User: My target is a bacterial cupin domain, and my binder is a nanobody.

Target: METYRITRIYADAAGDSHFQDLEIPLQDSGPIGFLSTGVTAGQVIFRKVNEGYDYDFHRAPARQYIALMDGEIEIETSLGVVRRFGPGEVLLVEDTRGKGHRSRNLQAAVRQSIFITLPPSD

Starting nanobody: QVKLEESGGGLVQAGGSLRLSCAASGSGVENLDVGWFRQAPGKEREFVADISWSGSKIYYADSVKGRFTIYRDNYKNTVYLQMNSLKPEDTAVYYCNALSSKRYASYWGQGTQVTVSS

A model of the two together, with the target as the first chain:
Amino acid sequence: METYRITRIYADAAGDSHFQDLEIPLQDSGPIGFLSTGVTAGQVIFRKVNEGYDYDFHRAPARQYIALMDGEIEIETSLGVVRRFGPGEVLLVEDTRGKGHRSRNLQAAVRQSIFITLPPSD
Amino acid sequence: QVKLEESGGGLVQAGGSLRLSCAASGSGVENLDVGWFRQAPGKEREFVADISWSGSKIYYADSVKGRFTIYRDNYKNTVYLQMNSLKPEDTAVYYCNALSSKRYASYWGQGTQVTVSS
């Protein structure tokens, strides 16, 4: 089965943030290629962030996908697990409460990303 | 834009109590989810408690459960943190953080010092 890999960041019942690797199933759709089921979304937000960006532990304001367009970032969970992400990767960020995560640019350059917000999960 | 004012910090003996307030004003103060974080010198910022805009969802860090109570008064656009049975390890600058998913915005206060002497 064809899949699309993304990384999820979520808060557990104790309020700690975690990474989760997700494999989104894709269906053969003929000449268009392999497609996932659709997802209802809210806002599309285009973002530039200054070089030297380093944001201490914070929560996501909304559930959202983040598509990384350039540069590299480092994200740390509340339990100290660290991962790095680069261009073309997609994150599903859902730690809207609890201890949050911290994030920083790995290069001294302005970095671009696209946010796609999702409805609250409850 | 939202402005947050923290108040209620100060010096207190171990075992004592303080109540912190986070008052929100300005445009966009509706439907704010509010949390408290704290930071002691030389340490990372640490989550304390949060409360949803309706008051229906509340979460506490393990280190403060049973001692701290978060609550809100939506008539005053103010969130309170009642801190009982204070310990020297509770000494920190306390910050409120307000989130608006509708506006996709996050706001931080300037902080209020809490010092607990033994």

Where is the site?

Advisor: The nanobody is modelled against several target strands and loops, including Tyr55 to Ala62 and Thr96 to Lys99. Every structure and binding outcome here is computed rather than measured. Numbering runs sequentially along each chain, without an antibody scheme.

User: The first round is Y104M. In CDR3, binder Tyr104 lies against target Ile45, Pro61, Ala62, Phe115 and Thr117 and hydrogen-bonds to Gln64. Does the variant at least match the start?

Advisor: No, it is predicted to fall short, with no reliable placement. Losing both the ring and its hydrogen bond may be responsible.

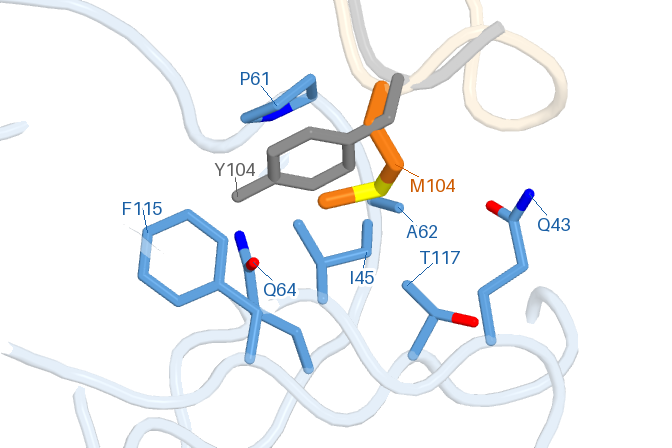
Y104M near target Ile45, Gln64 and Phe115, with the old side chain gray, the new one orange and target residues blue. Here and below, any dashes link polar atoms that lie close in one sampled model; the text goes by what most predictions agree on, which may be fewer bonds.

User: Does Y104T, replacing the same tyrosine, diminish binding?

Advisor: Yes, predicted binding drops sharply, and the pose is uncertain. Threonine is polar but may not reach target Gln64.

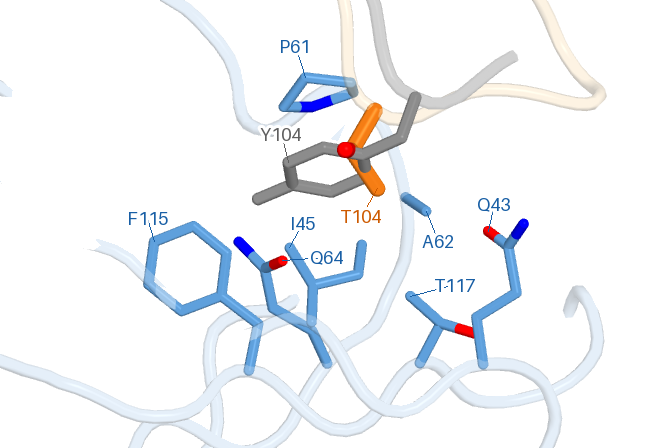
Y104T overlaid on the earlier pose, near target Ile45 and Gln64.

User: Binder Lys57 in CDR2 grazes target Asp122, and Ser101 in CDR3 rests on target Ala62. Is binding lower or higher after K57I+S101A?

Advisor: Essentially the same in the prediction, so the start remains the incumbent. Binder Ile57 meets target Arg97 through packing and a backbone hydrogen bond, and binder Asp50 gains a salt bridge to it. Binder Ala101 only brushes target Pro61 and Ala62, perhaps offsetting those gains.

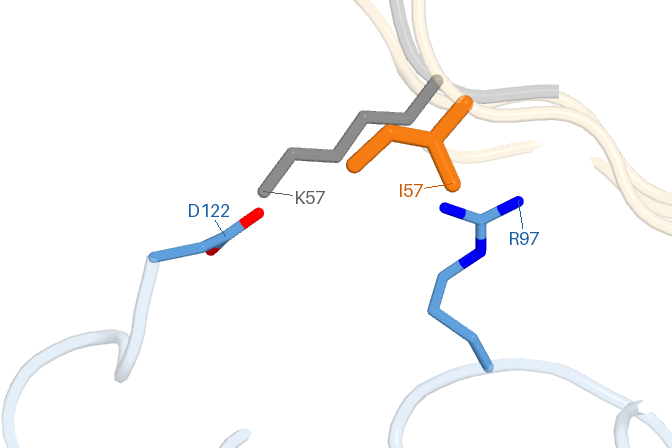
K57I beside target Arg97 and Asp122.

User: Binder Tyr59 in CDR2 contacts target Ala14 and Gly15 and hydrogen-bonds to their backbone. Is Y59D at least as good as the incumbent?

Advisor: No, it is computed to be worse, with no dependable pose. Aspartate probably lacks the nonpolar bulk this spot prefers.

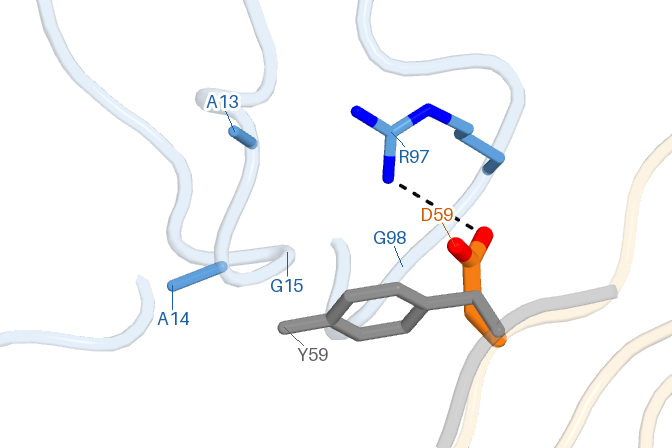
Y59D near target Ala14, Gly15 and Arg97.

User: In CDR3, Asn97 hydrogen-bonds to target Arg59, Leu99 leans on that arginine, and Tyr104 bonds to target Gln64. Does N97Q+L99Y+Y104M weaken binding?

Advisor: Yes, greatly, according to the prediction, and no clear pose emerges. Larger side chains may crowd target Arg59, compounding the cost of Y104M.

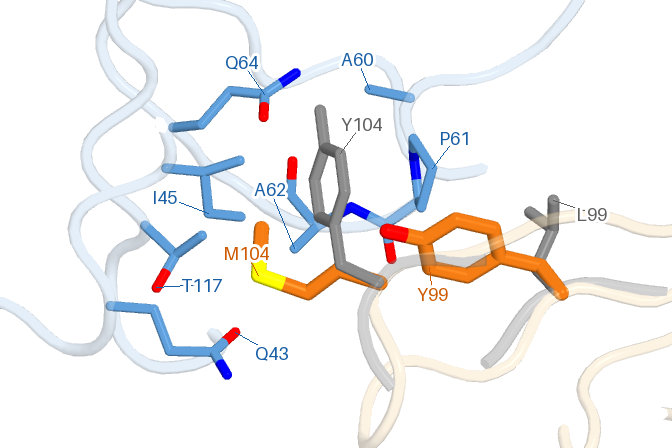
Y104M and L99Y overlaid on the earlier pose, near target Ala60, Pro61 and Gln64.

User: Binder Gly35 in CDR1 just reaches target Arg59. Is binding lower or higher after G35S?

Advisor: Lower, as modelled. The placement is unresolved, but there may be little room for a side chain here.

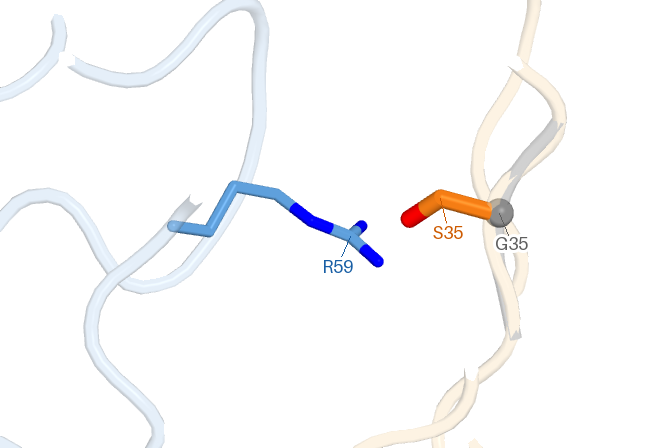
G35S overlaid on the earlier pose, beside target Arg59.

User: Binder Val34 in CDR1 skims target Arg59, while binder Ser101 and Tyr104 cover the patch around target Ala62 and Gln64. Does V34T+S101A+Y104N measure up to the incumbent?

Advisor: Yes, it is predicted to surpass it and becomes the incumbent. Binder Asn104 touches less of the patch but keeps target Ile45 and the hydrogen bond to Gln64, suggesting that the bond matters more than bulk. Binder Thr34 and Ala101 keep their predecessors' contacts. Binder Lys57 now rests on target Arg97, and binder Glu44 escapes the like charge of target Glu76. No single edit can take the credit.

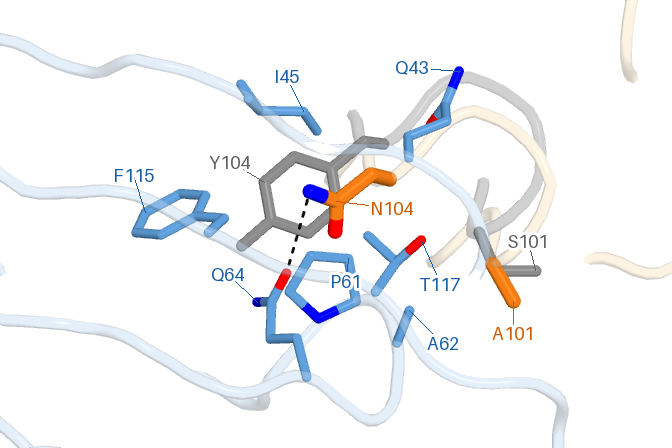
Y104N and S101A near target Ile45, Ala62 and Gln64.

User: In this incumbent, binder Tyr59 lies against target Arg97. Is binding diminished by Y59I?

Advisor: No, predicted binding is enhanced, and the edit is kept. Binder Ile59 fits against target Gly15 and Arg97. Binder Asp50 gains a salt bridge to that arginine as binder Lys57 loses its packing there. A compact hydrophobic side chain may leave room for the charges to pair.

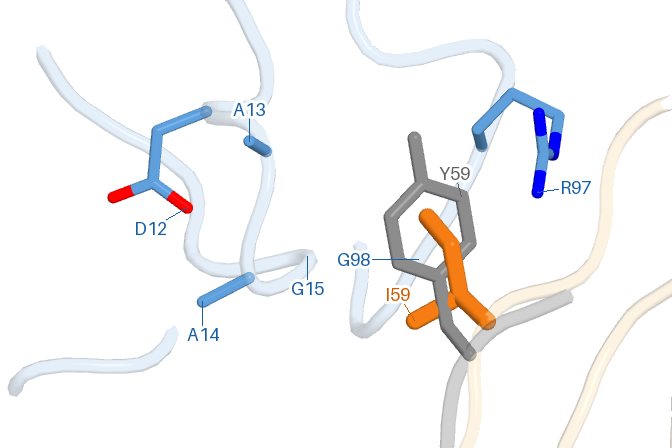
Y59I near target Gly15 and Arg97.

User: Binder Gly28 in CDR1 has no stable contact, Lys57 grazes target Arg97 and Asp122, and Ser106 in CDR3 hydrogen-bonds to target Tyr55. Which way does G28D+K57R+S106D move binding?

Advisor: Neither way appreciably in the prediction, so the incumbent stays. Binder Asp106 keeps the bond and adds packing, but binder Arg57 puts positive charge near target Arg97. The binder also loses Asp50's salt bridge to that arginine and Ala101's packing against target Ala62. These effects may cancel.

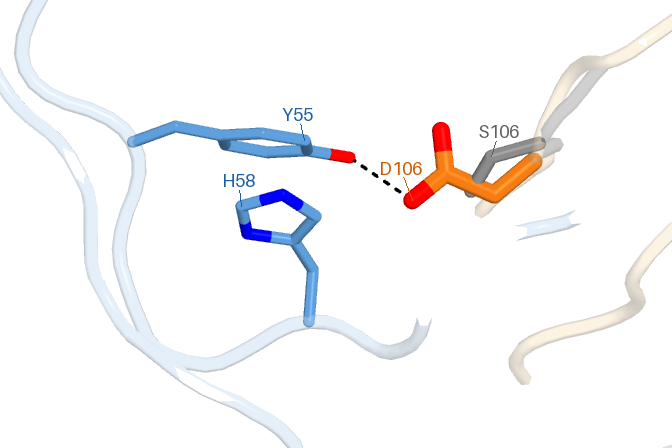
S106D beside target Tyr55 and His58.

User: Binder Ile59 touches target Gly15 and Arg97, Ala101 touches target Ala62, and Asn104 bonds to target Gln64. Does I59Y+A101S+N104F hold level with the incumbent?

Advisor: No, its modelled binding is weaker. Both rings touch more of the target, but binder Phe104 cannot hydrogen-bond to target Gln64, which may contribute. Binder Ser101 also sits more loosely, and binder Asn97 loses its backbone bond to target Arg59.

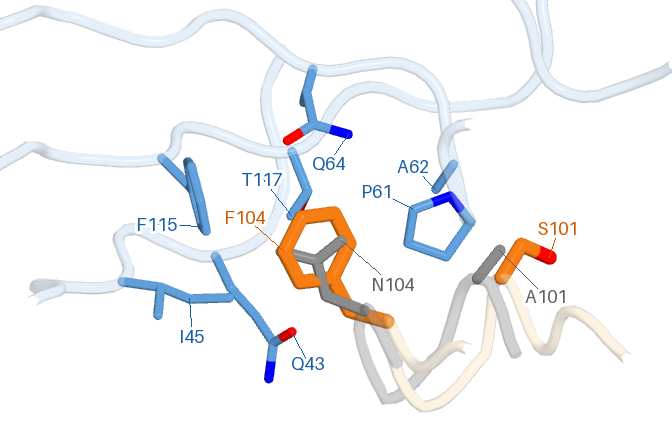
N104F and A101S near target Ala62, Gln64 and Phe115.

User: Binder Val29 has no lasting contact, Thr34 skims target Arg59, and Ile59 meets target Gly15 and Arg97. Does V29T+T34V+I59Y reduce binding?

Advisor: Yes, the predicted loss is large. The CDR1 edits leave their contacts unchanged, but binder Tyr59 misses target Gly15, and binder Asp50 loses its packing and salt bridge with target Arg97. Tyrosine may disturb that pairing, though the other edits could also matter.

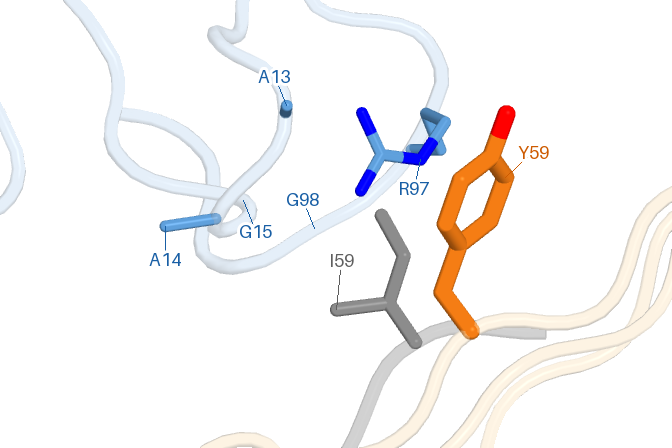
I59Y near target Gly15 and Arg97.

User: Binder Gly35 brushes target Arg59, and binder Leu99 presses against target Arg59 and Pro61. Is binding lower or higher after G35S+L99G?

Advisor: Far lower in the prediction, without a trustworthy pose. G35S is already unfavorable alone in an earlier round, and removing leucine probably strips away useful packing.

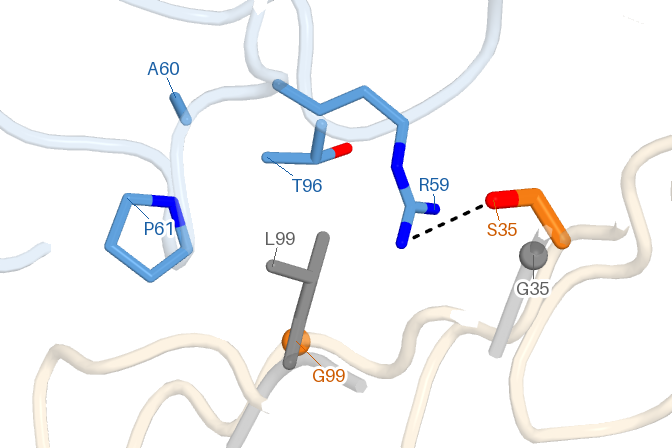
L99G and G35S near target Arg59 and Pro61.

User: Binder Lys57 lightly contacts target Arg97 and Asp122, and binder Ser106 bonds to target Tyr55. Can K57R+S106D equal the incumbent?

Advisor: No, it is predicted to fall far short and cannot be placed reliably. Repulsion from target Arg97 is plausible, but the contacts do not explain why omitting G28D costs so much.

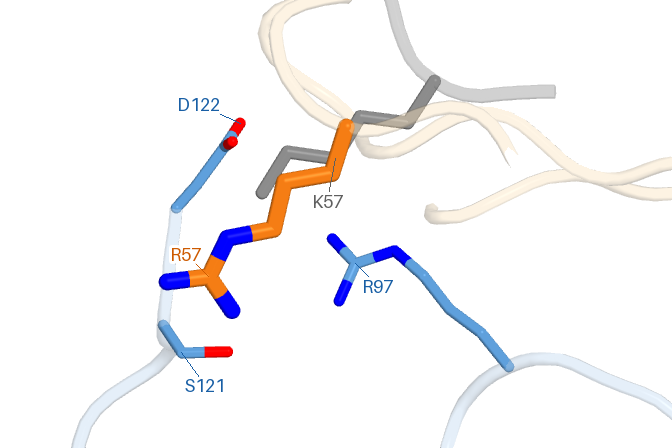
K57R near target Arg97, Ser121 and Asp122.

User: G28D+K57R changes that same lysine and the binder's noncontacting Gly28. Is binding diminished?

Advisor: Yes, computed binding declines. Binder Arg57 makes a backbone hydrogen bond to target Arg97 but again brings like charges together. The version that also carries S106D fares better, suggesting that edit helps in this setting.

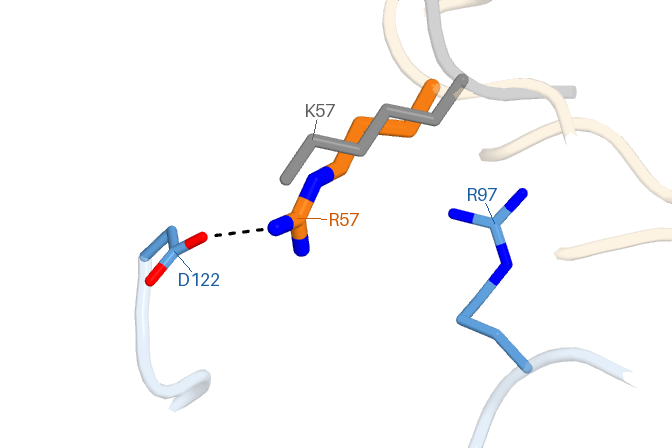
K57R beside target Arg97 and Asp122.

User: Binder Gly35 borders target Arg59, which binder Asn97 holds through backbone and side-chain hydrogen bonds. Binder Lys57 grazes target Arg97. Does binding fall or rise with G35P+K57I+N97T?

Advisor: It is predicted to fall steeply, leaving the pose undetermined. Proline may distort the binder's backbone, and threonine may miss asparagine's side-chain bond, but this round cannot separate the edits.

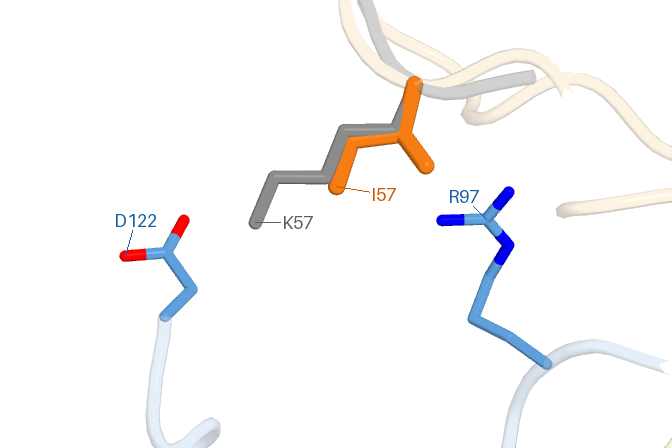
K57I overlaid on the earlier pose, near target Arg97 and Asp122.

User: Binder Asn31 in CDR1 has no consistent contact, and Ser106 bonds to target Tyr55. Is N31R+S106D at least as good as the incumbent?

Advisor: Yes, it is predicted to be better and takes over. Binder Asp106 both hydrogen-bonds to and nestles against target Tyr55, and binder Lys57 gains a bond to the backbone of target Asp122. The closer fit at the tyrosine may explain the gain, though binder Arg31 could contribute despite making no stable contact.

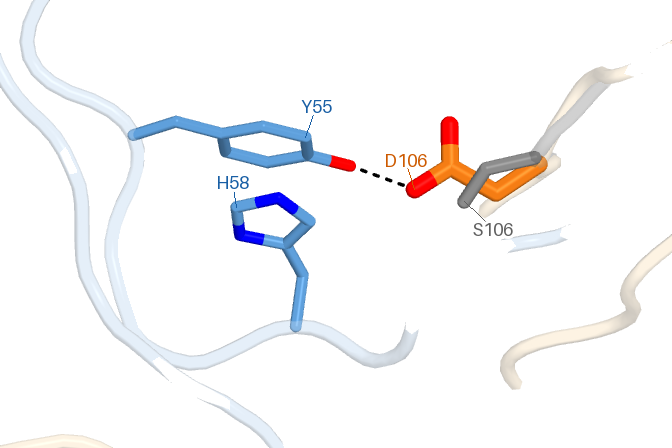
S106D beside target Tyr55 and His58.

User: Binder Asn97 still hydrogen-bonds to target Arg59. Does N97Q alone weaken binding?

Advisor: Yes, by a large predicted margin, so the incumbent stands. Binder Gln97 keeps those bonds and adds one to the arginine's backbone, while binder Lys57 loses its bond to target Asp122. The contacts hardly explain such a drop; the longer side chain may strain the fit.

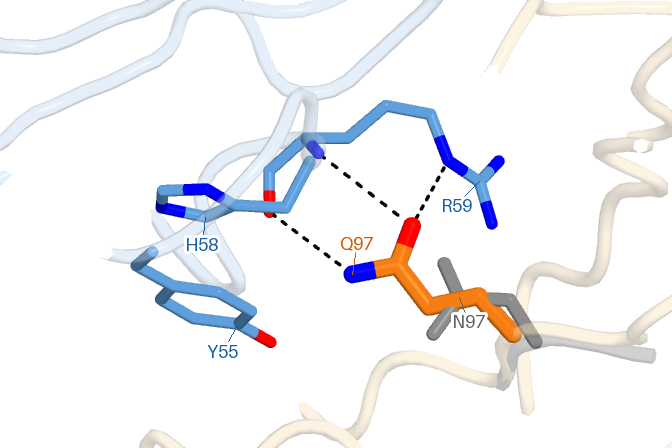
N97Q near target Tyr55, His58 and Arg59.

User: Which design is best overall, and what does this target want?

Advisor: The best carries N31R+V34T+Y59I+S101A+Y104N+S106D and is predicted to bind far better than the start, with a confidently modelled interface.

Its sequence: QVKLEESGGGLVQAGGSLRLSCAASGSGVERLDTGWFRQAPGKEREFVADISWSGSKIIYADSVKGRFTIYRDNYKNTVYLQMNSLKPEDTAVYYCNALSAKRNADYWGQGTQVTVSS

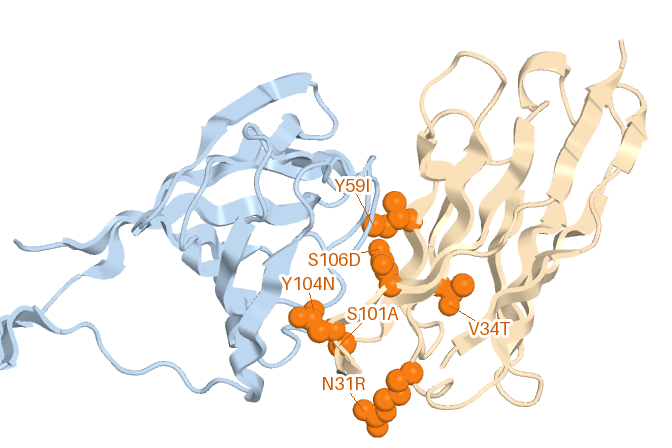
The final complex, with the target pale blue, the binder pale orange and side chains that differ from the start as orange spheres.

The predictions favor a binder that surrounds target Arg59 with an acidic Asp50, a hydrogen-bonding Asn97, and hydrophobic Phe37 and Leu99, with Gly35 left small. The binder's framework adds support: Arg45 meets target Asp56 and Phe57, Phe47 covers target Gly98 and Lys99, and Trp108 bonds to target Tyr55.

Around that core, they favor a compact hydrophobic residue at binder position 59, facing target Gly15 and Arg97. On evidence from combined edits, they also favor a hydrogen-bond partner for target Gln64 at binder position 104, a small residue at 101, and aspartate at 106 against target Tyr55.

In the binder, they argue against serine at 35, aspartate at 59, glutamine at 97, and methionine or threonine at 104. Less certainly, they disfavor removing Leu99's side chain or placing arginine at binder position 57, beside the positive charge of target Arg97.